User: The target is an EthD domain-containing protein from Actinomycetes: MAKGILLVESHPSSPERDAEFNEWYETVHMPEVLALDGFVSARRFRPVRPGEPYVAVYDIEADDVTAAAKGVFAAAKSGGFNMSDSMQFDPPPAMRILELTAEQSAP

The starting antibody Fv, with heavy (HC) and light (LC) chains each numbered sequentially: VH: QVQLVQSGAEVKKPGASVKVSCKASGYTYPNVLYHWVRQAPGQGLEWMGETWVLYGILTYNEKFKGKATMTRDTSTSTAYMELSSLRSEDTAVYYCTIVFAKRVREEYWGQGTLVTVSS VL: DIVMTQTPLSLSVTPGQPASISCRSSQSLVDSYGYNTLEWYLQKPGQSPKLLIYKVSNRYSGVPDRFSGSGSGTDFTLKISRVEAEDVGVYYCFQSSLDSGTFGQGTKLEIK

Here is the predicted structure of the unmutated complex.
């Protein structure tokens, strides 16, 4: 069992839709992603600087982290997600798949 | 109501290029895919590629890489397929389709665009 | 590249009788990144293709329940329990994945 993350950067489709975007993301989208095999937890972050994206970090535990993370694309393509136009898709969300190589805790 | 309308028939000489348009209207759902499919006279269906709008991902059938170019104009909800260096074997009806990727699938086909390549 | 092979390529059926069309993929449709799907299309004479079945066995809206799809792995089947005159045309299977799509070569269905 390997560990990794799927890191997703996204914006609301407009400033006026920020609240709608965050409500949808946190109450609809995140639970749907967490229902996929290998996804165990998630955290979401608001940007500190104006104009920067929101960031979702999904923790993955799977034998093949890349295959588990690509399950998001497979689910999206098969209609497994209830998508919202309150998220900007031009440009689309930026996604990165990362494997855990080290982990430390403060004393 | 969703409507998918393609540009009209074209007659081209070998070596020319053609750009087929596909305008979609009557929807707001963001998770859509455009597919391009061609059919030469008397032949079967041939998948050319897809545009996955939500993520901006383009996927081409290897046979058409370097020959076909898919583009999209977001402001007009119009997808394009451009074919370069046309040959007589490119004579075909070119279809666009739109697939709504959601729990109950919705799929629409354009009426087809006949491209005739002859000297 | 995934190749889809249909059999038979031509089929002549007496009205009211069943018909079966096979589609075989060159590799398993379950081993790409959690999603491959198999669709069936009908192209009636002079018309655009129309979706019949998606995700192997789901009937598309408006498709009669005499059409059914089944299969897994590399072998897939479209069945028509009682063929009607309106079912004449060419049937195609289609596989799609995250990075490819392939039609079978088609099966022409005719009425005897």

All structures and binding outcomes here are computed estimates, and none has been measured.

The first round makes HC Leu54Ile and LC Gly101Ile. Leu54 packs against target Met83 and Phe89, while Gly101 has no steady contact. Is the pair likely to make the binder stickier?

Expert: Yes, likely stickier, and this becomes the incumbent. Ile54 keeps target Phe89 and trades Met83 for Pro92, while Ile101 makes no steady contact. The branched side chain may suit this hydrophobic patch, though neither substitution is tested alone.

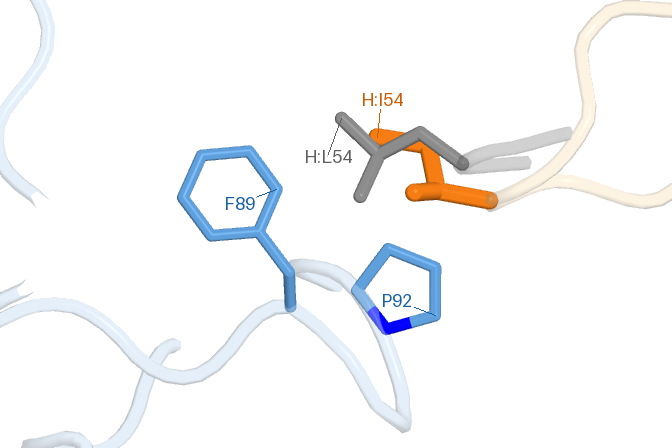
HC Leu54Ile by target Phe89 and Pro92, with the old binder overlaid on the new pose: old side chain gray, new orange, target blue. These views use one predicted model apiece and draw its polar contacts as dashes; a bond that most other predictions lack is treated as absent in the text.

User: HC Tyr29 only grazes target Met83. Is Tyr29Ile predicted to improve on the incumbent?

Expert: No, it is a large predicted step backward. Ile29 has no steady contact, and LC Lys55 loses a hydrogen bond to the target's Gly79 backbone. Tyrosine's faint contact hardly explains so large a drop.

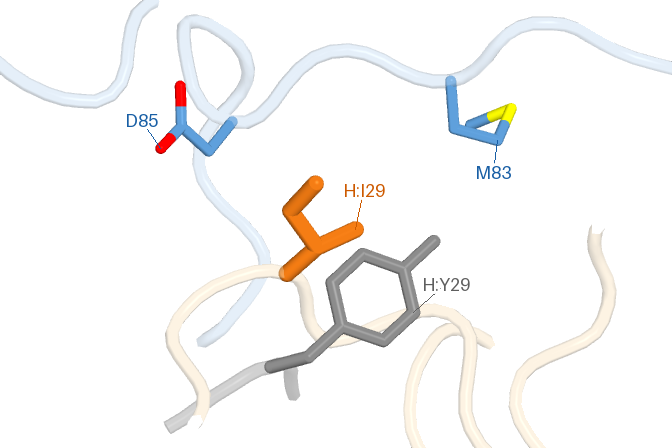
HC Tyr29Ile with target Met83 and Asp85.

User: HC Trp52 rests on target Phe73, Ala76 and Lys77. Is Trp52Leu a gain or a loss?

Expert: A predicted gain, and it is carried forward. Leu52 keeps Ala76 and Lys77 but releases Phe73. The pose shifts, with HC Tyr29 hydrogen-bonding to the target's Phe81 backbone and HC Pro30 packing on target Met83 and Ser84. A smaller side chain may let the binder settle differently against the helix.

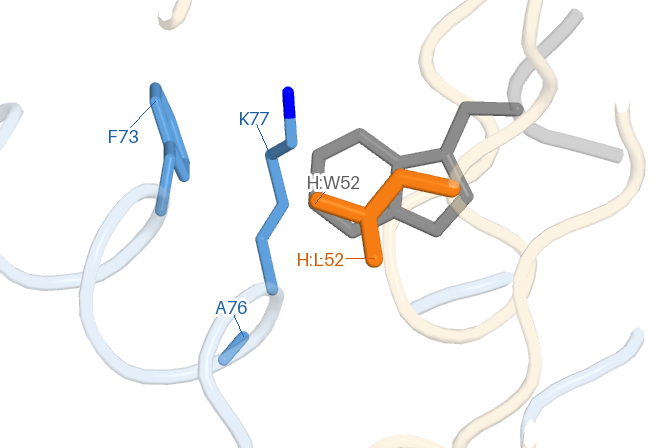
HC Trp52Leu with target Phe73, Ala76 and Lys77.

User: HC Leu52 contacts target Ala76 and Lys77, HC Arg103 brushes target Gly79, and LC Val30 has no steady contact. Good or bad for binding: Leu52Phe, Arg103Gln and Val30Leu?

Expert: Good, by prediction, so all three join the incumbent. Phe52 regains target Phe73 while keeping the other two contacts. Gln103 still brushes Gly79, and Leu30 stays off the target. Phenylalanine plausibly restores aromatic packing without tryptophan's bulk, but the credit belongs to the set.

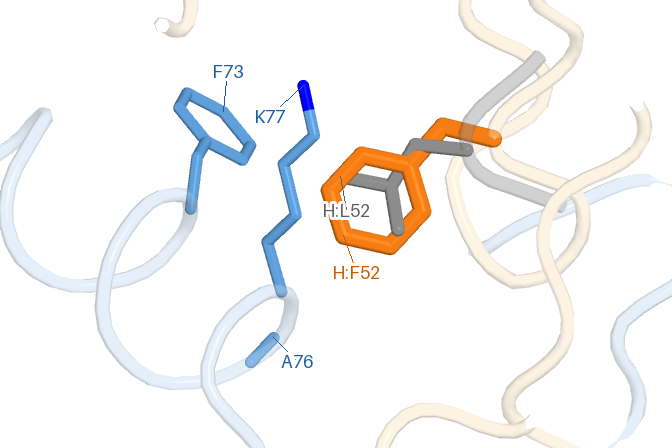
HC Leu52Phe with target Phe73, Ala76 and Lys77.

User: HC Tyr29 hydrogen-bonds to the target's Phe81 backbone, HC Gly56 grazes target Pro92, and LC Tyr35 grazes target Ser78. What do Tyr29Phe, Gly56Leu and Tyr35His do to binding?

Expert: They weaken predicted binding. In a shifted pose, Phe29 packs on target Met83, Ser84, Asp85 and Phe89, while HC Pro30 loses the first three. Leu56 packs on Pro92, and His35 loses contact. The new packing may not repay the loss of Tyr29's hydroxyl and its bond.

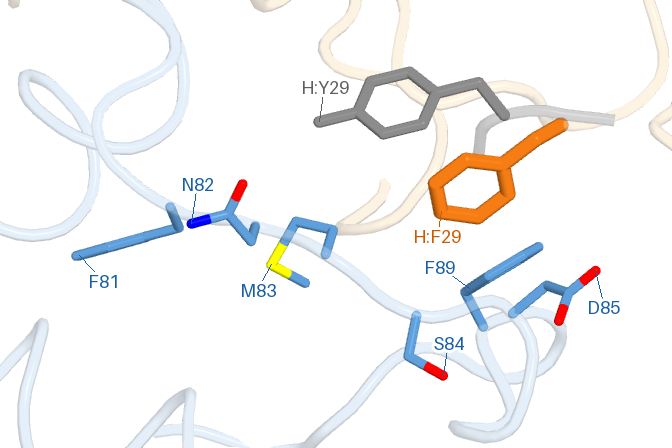
HC Tyr29Phe with target Phe81, Met83, Ser84, Asp85 and Phe89.

User: HC Tyr29 has that bond to target Phe81, and HC Leu33 packs on target Lys77. Are Tyr29Val and Leu33Ala likely to make the binder stickier?

Expert: No, likely far less sticky. Neither new residue holds a contact, and HC Pro30 comes off target Met83, Ser84 and Asp85. Both side chains are probably too short to reach their partners.

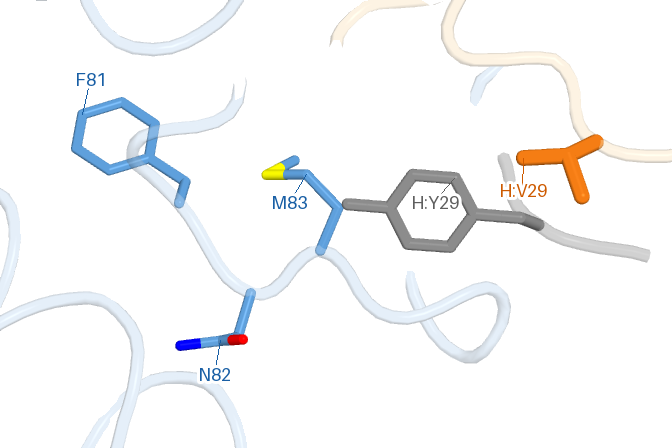
HC Tyr29Val with target Phe81, Asn82 and Met83.

User: Next come HC Tyr29Arg, HC Ala101Gly and LC Ser32Asn. Tyr29 bonds to target Phe81, Ala101 packs on target Lys77, and Ser32 skims target Gly71 and Ala74. Is this an improvement?

Expert: No, the prediction is much worse. Arg29 and Asn32 have no steady contacts, and Gly101 only skims target Ser78 and Gly79. Arginine seems a poor stand-in for the tyrosine ring, and glycine lacks the methyl that met Lys77; either could contribute.

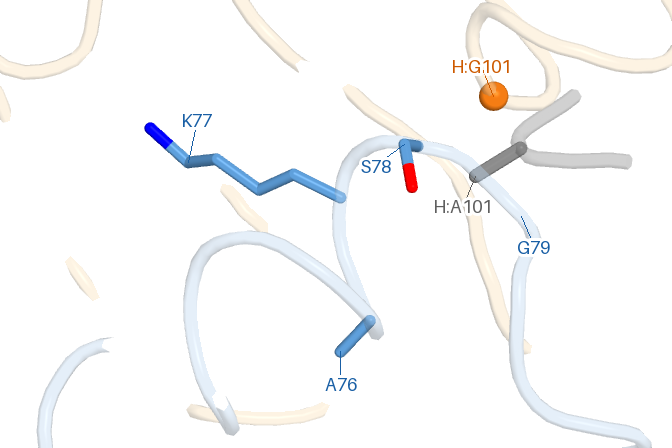
HC Ala101Gly with target Ala76, Lys77, Ser78 and Gly79.

User: HC Gln103 brushes target Gly79, and the LC Ser97 backbone hydrogen-bonds to target Lys77. Are Gln103Arg and Ser97Thr a gain or a loss?

Expert: Seemingly neither; the prediction is a wash, and the incumbent stays. Arg103 brushes Gly79 and Gly80, while Thr97 only grazes Lys77. Unless the effects cancel, neither that bond nor the choice between glutamine and arginine matters much.

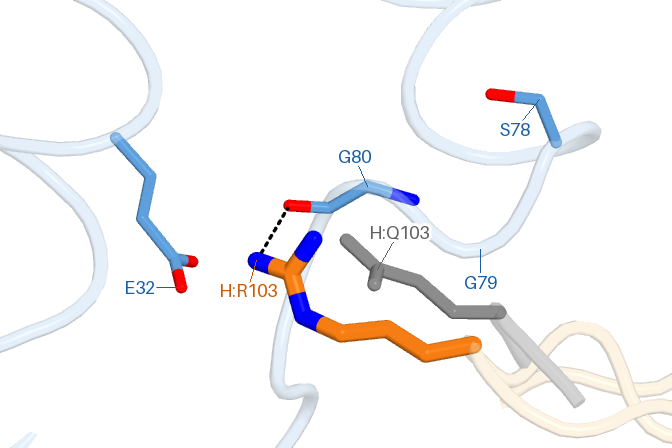
HC Gln103Arg with target Glu32, Ser78, Gly79 and Gly80.

User: HC Phe52 packs on target Phe73, Ala76 and Lys77. LC Lys55 lies against target Ser78 and hydrogen-bonds to its backbone, and LC Ile101 grazes Lys77. Good or bad: Phe52Trp, Lys55Met and Ile101Val?

Expert: Very bad for predicted binding. Trp52 keeps the same partners, but Met55 and Val101 lose contact. Methionine lacks the amine to bond with a carbonyl at the helix end, a plausible cost, and tryptophan's bulk may add to it.

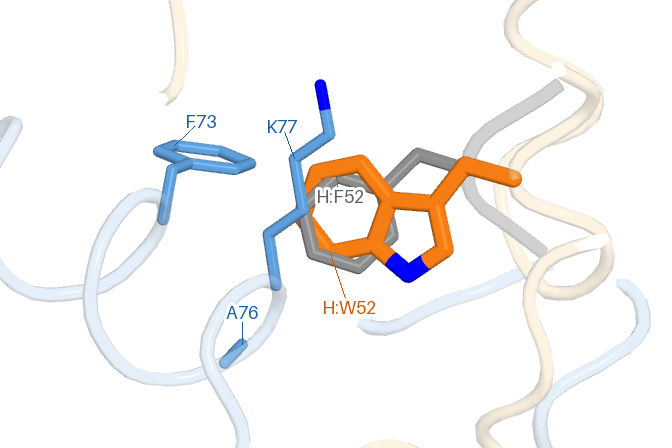
HC Phe52Trp with target Phe73, Ala76 and Lys77.

User: HC Tyr55 packs on target Phe73, Ala76 and Met95, HC Gln103 brushes target Gly79, and LC Leu98 packs on target Phe73 and Ala74. What do Tyr55Phe, Gln103Asn and Leu98Asn do?

Expert: They are expected to weaken binding. Phe55 keeps its partners and adds target Val72, and Asn103 still brushes Gly79. Asn98 merely grazes Ala74, and LC Ser97 loses its bond to target Lys77. Swapping leucine for a polar residue beside Phe73 is a likely cause, though it is not isolated.

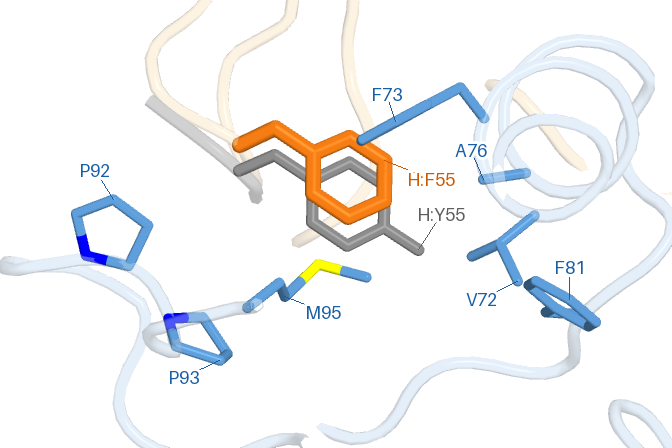
HC Tyr55Phe with target Val72, Phe73, Ala76 and Met95, among others.

User: HC Ile54 packs on target Met83 and Phe89, HC Gln103 brushes target Gly79, and LC Ser97 bonds to target Lys77. Are Ile54Leu, Gln103Pro and Ser97Asn likely to make the binder stickier?

Expert: No, likely much less sticky. Leu54 holds Met83 but loses Phe89, Pro103 packs on target Asn82, and Asn97 keeps the backbone bond. The lost packing may matter, or proline may distort the third HC binding loop.

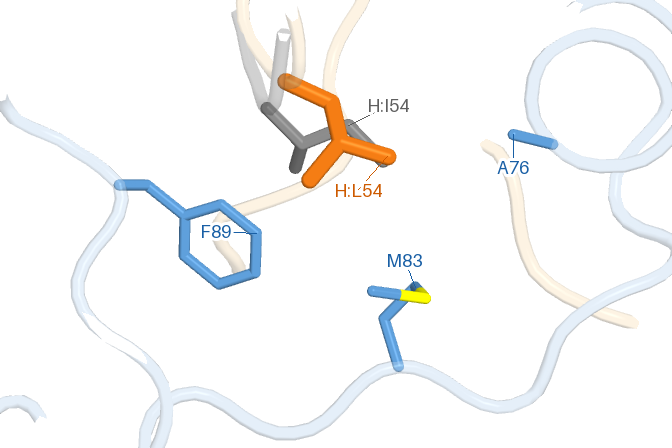
HC Ile54Leu with target Ala76, Met83 and Phe89.

User: HC Tyr55 sits against target Phe73, Ala76 and Met95. Is Tyr55Lys alone an improvement on the incumbent?

Expert: No, it is a major predicted step backward, and the complex can no longer be modelled with confidence. Replacing a flat ring with a flexible, charged chain probably removes an anchor from this hydrophobic patch.

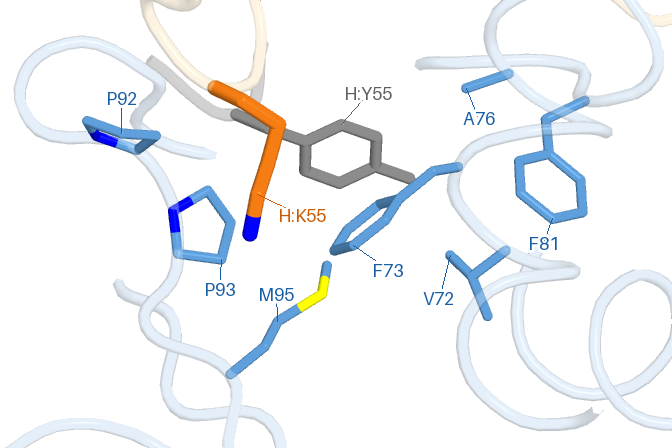
HC Tyr55Lys with target Phe73, Ala76 and Met95, among others.

User: HC Val53 lightly contacts target Phe89, as HC Gly56 does target Pro92. Are Val53Ala and Gly56Asn a gain or a loss?

Expert: Seemingly a loss in predicted binding. Ala53 loses contact, Asn56 still grazes Pro92, and HC Thr74 stops packing on target Asp90. The original residues may shape the loop carrying HC Phe52, Ile54 and Tyr55.

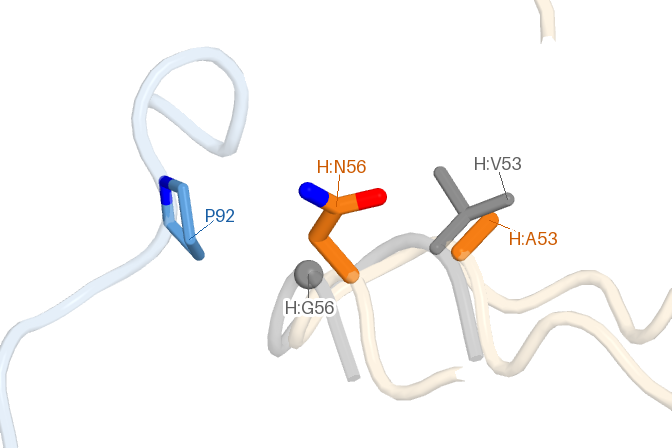
HC Gly56Asn and Val53Ala with target Pro92.

User: Good or bad: HC Val53Phe alone, replacing that light contact with target Phe89?

Expert: Very bad, the prediction says. Phe53 finds no steady contact, LC Lys55 stops packing on target Ser78, and LC Ser97 loses its bond to target Lys77. These distant changes suggest that valine's size helps position the binding loops.

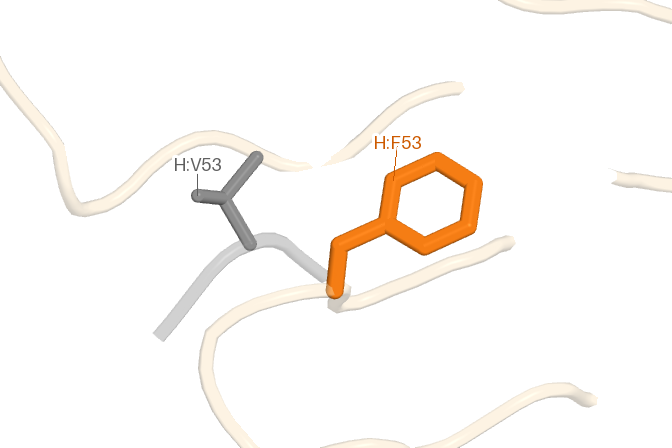
HC Val53Phe, with no target residue close enough to draw.

User: LC Tyr33 packs on target Leu36, Ala75 and Gly80. What does Tyr33Pro do to binding?

Expert: Nothing notable; predicted binding holds steady, and the incumbent stays. Pro33 has no steady contact, while LC Tyr35 picks up target Ala74. The lost packing may be peripheral, or the neighbor may compensate.

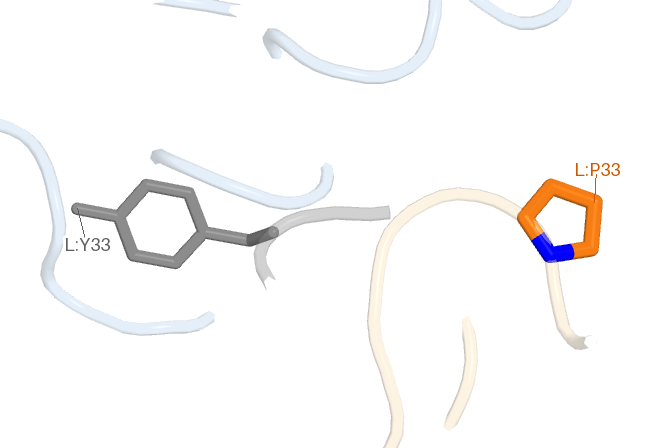
LC Tyr33Pro, with the old binder overlaid on the new pose and no target residue close enough to draw.

User: Which design is best overall, and what does this target want?

Expert: The round four design, which is predicted to bind far better than the start and has a confidently modelled interface. It carries HC Trp52Phe, Leu54Ile and Arg103Gln, with LC Val30Leu and Gly101Ile.

Its sequence is: VH: QVQLVQSGAEVKKPGASVKVSCKASGYTYPNVLYHWVRQAPGQGLEWMGETFVIYGILTYNEKFKGKATMTRDTSTSTAYMELSSLRSEDTAVYYCTIVFAKQVREEYWGQGTLVTVSS VL: DIVMTQTPLSLSVTPGQPASISCRSSQSLLDSYGYNTLEWYLQKPGQSPKLLIYKVSNRYSGVPDRFSGSGSGTDFTLKISRVEAEDVGVYYCFQSSLDSITFGQGTKLEIK

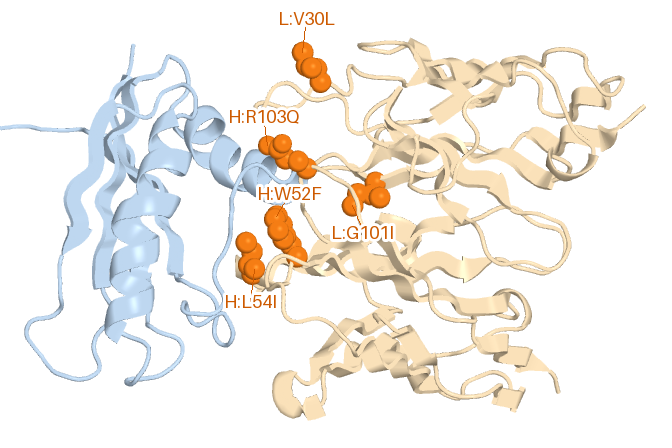
The final complex, with the target pale blue, the binder pale orange and side chains that differ from the start as orange spheres.

The predictions favor hydrophobic packing around target Phe73 and Ala76: a medium-sized side chain at HC 52, best seen with phenylalanine, a ring at HC 55, and leucine at LC 98. HC Ile54 and Pro30 cover the neighboring target Met83 and Phe89.

Target Lys77 is flanked by HC Leu33, Phe52 and Ala101 and forms a salt bridge with HC Glu50, which no round tests. HC Tyr29 and LC Lys55 supply hydrogen bonds to the target backbone at Phe81 and Ser78, and every variant replacing either fares worse.

The predictions most directly disfavor isoleucine at HC 29, lysine at HC 55 and phenylalanine at HC 53. Less certainly, they argue against tryptophan at HC 52, replacing HC Gly56, or shrinking the residues around target Lys77. LC 33 appears tolerant, as does arginine at HC 103 paired with threonine at LC 97.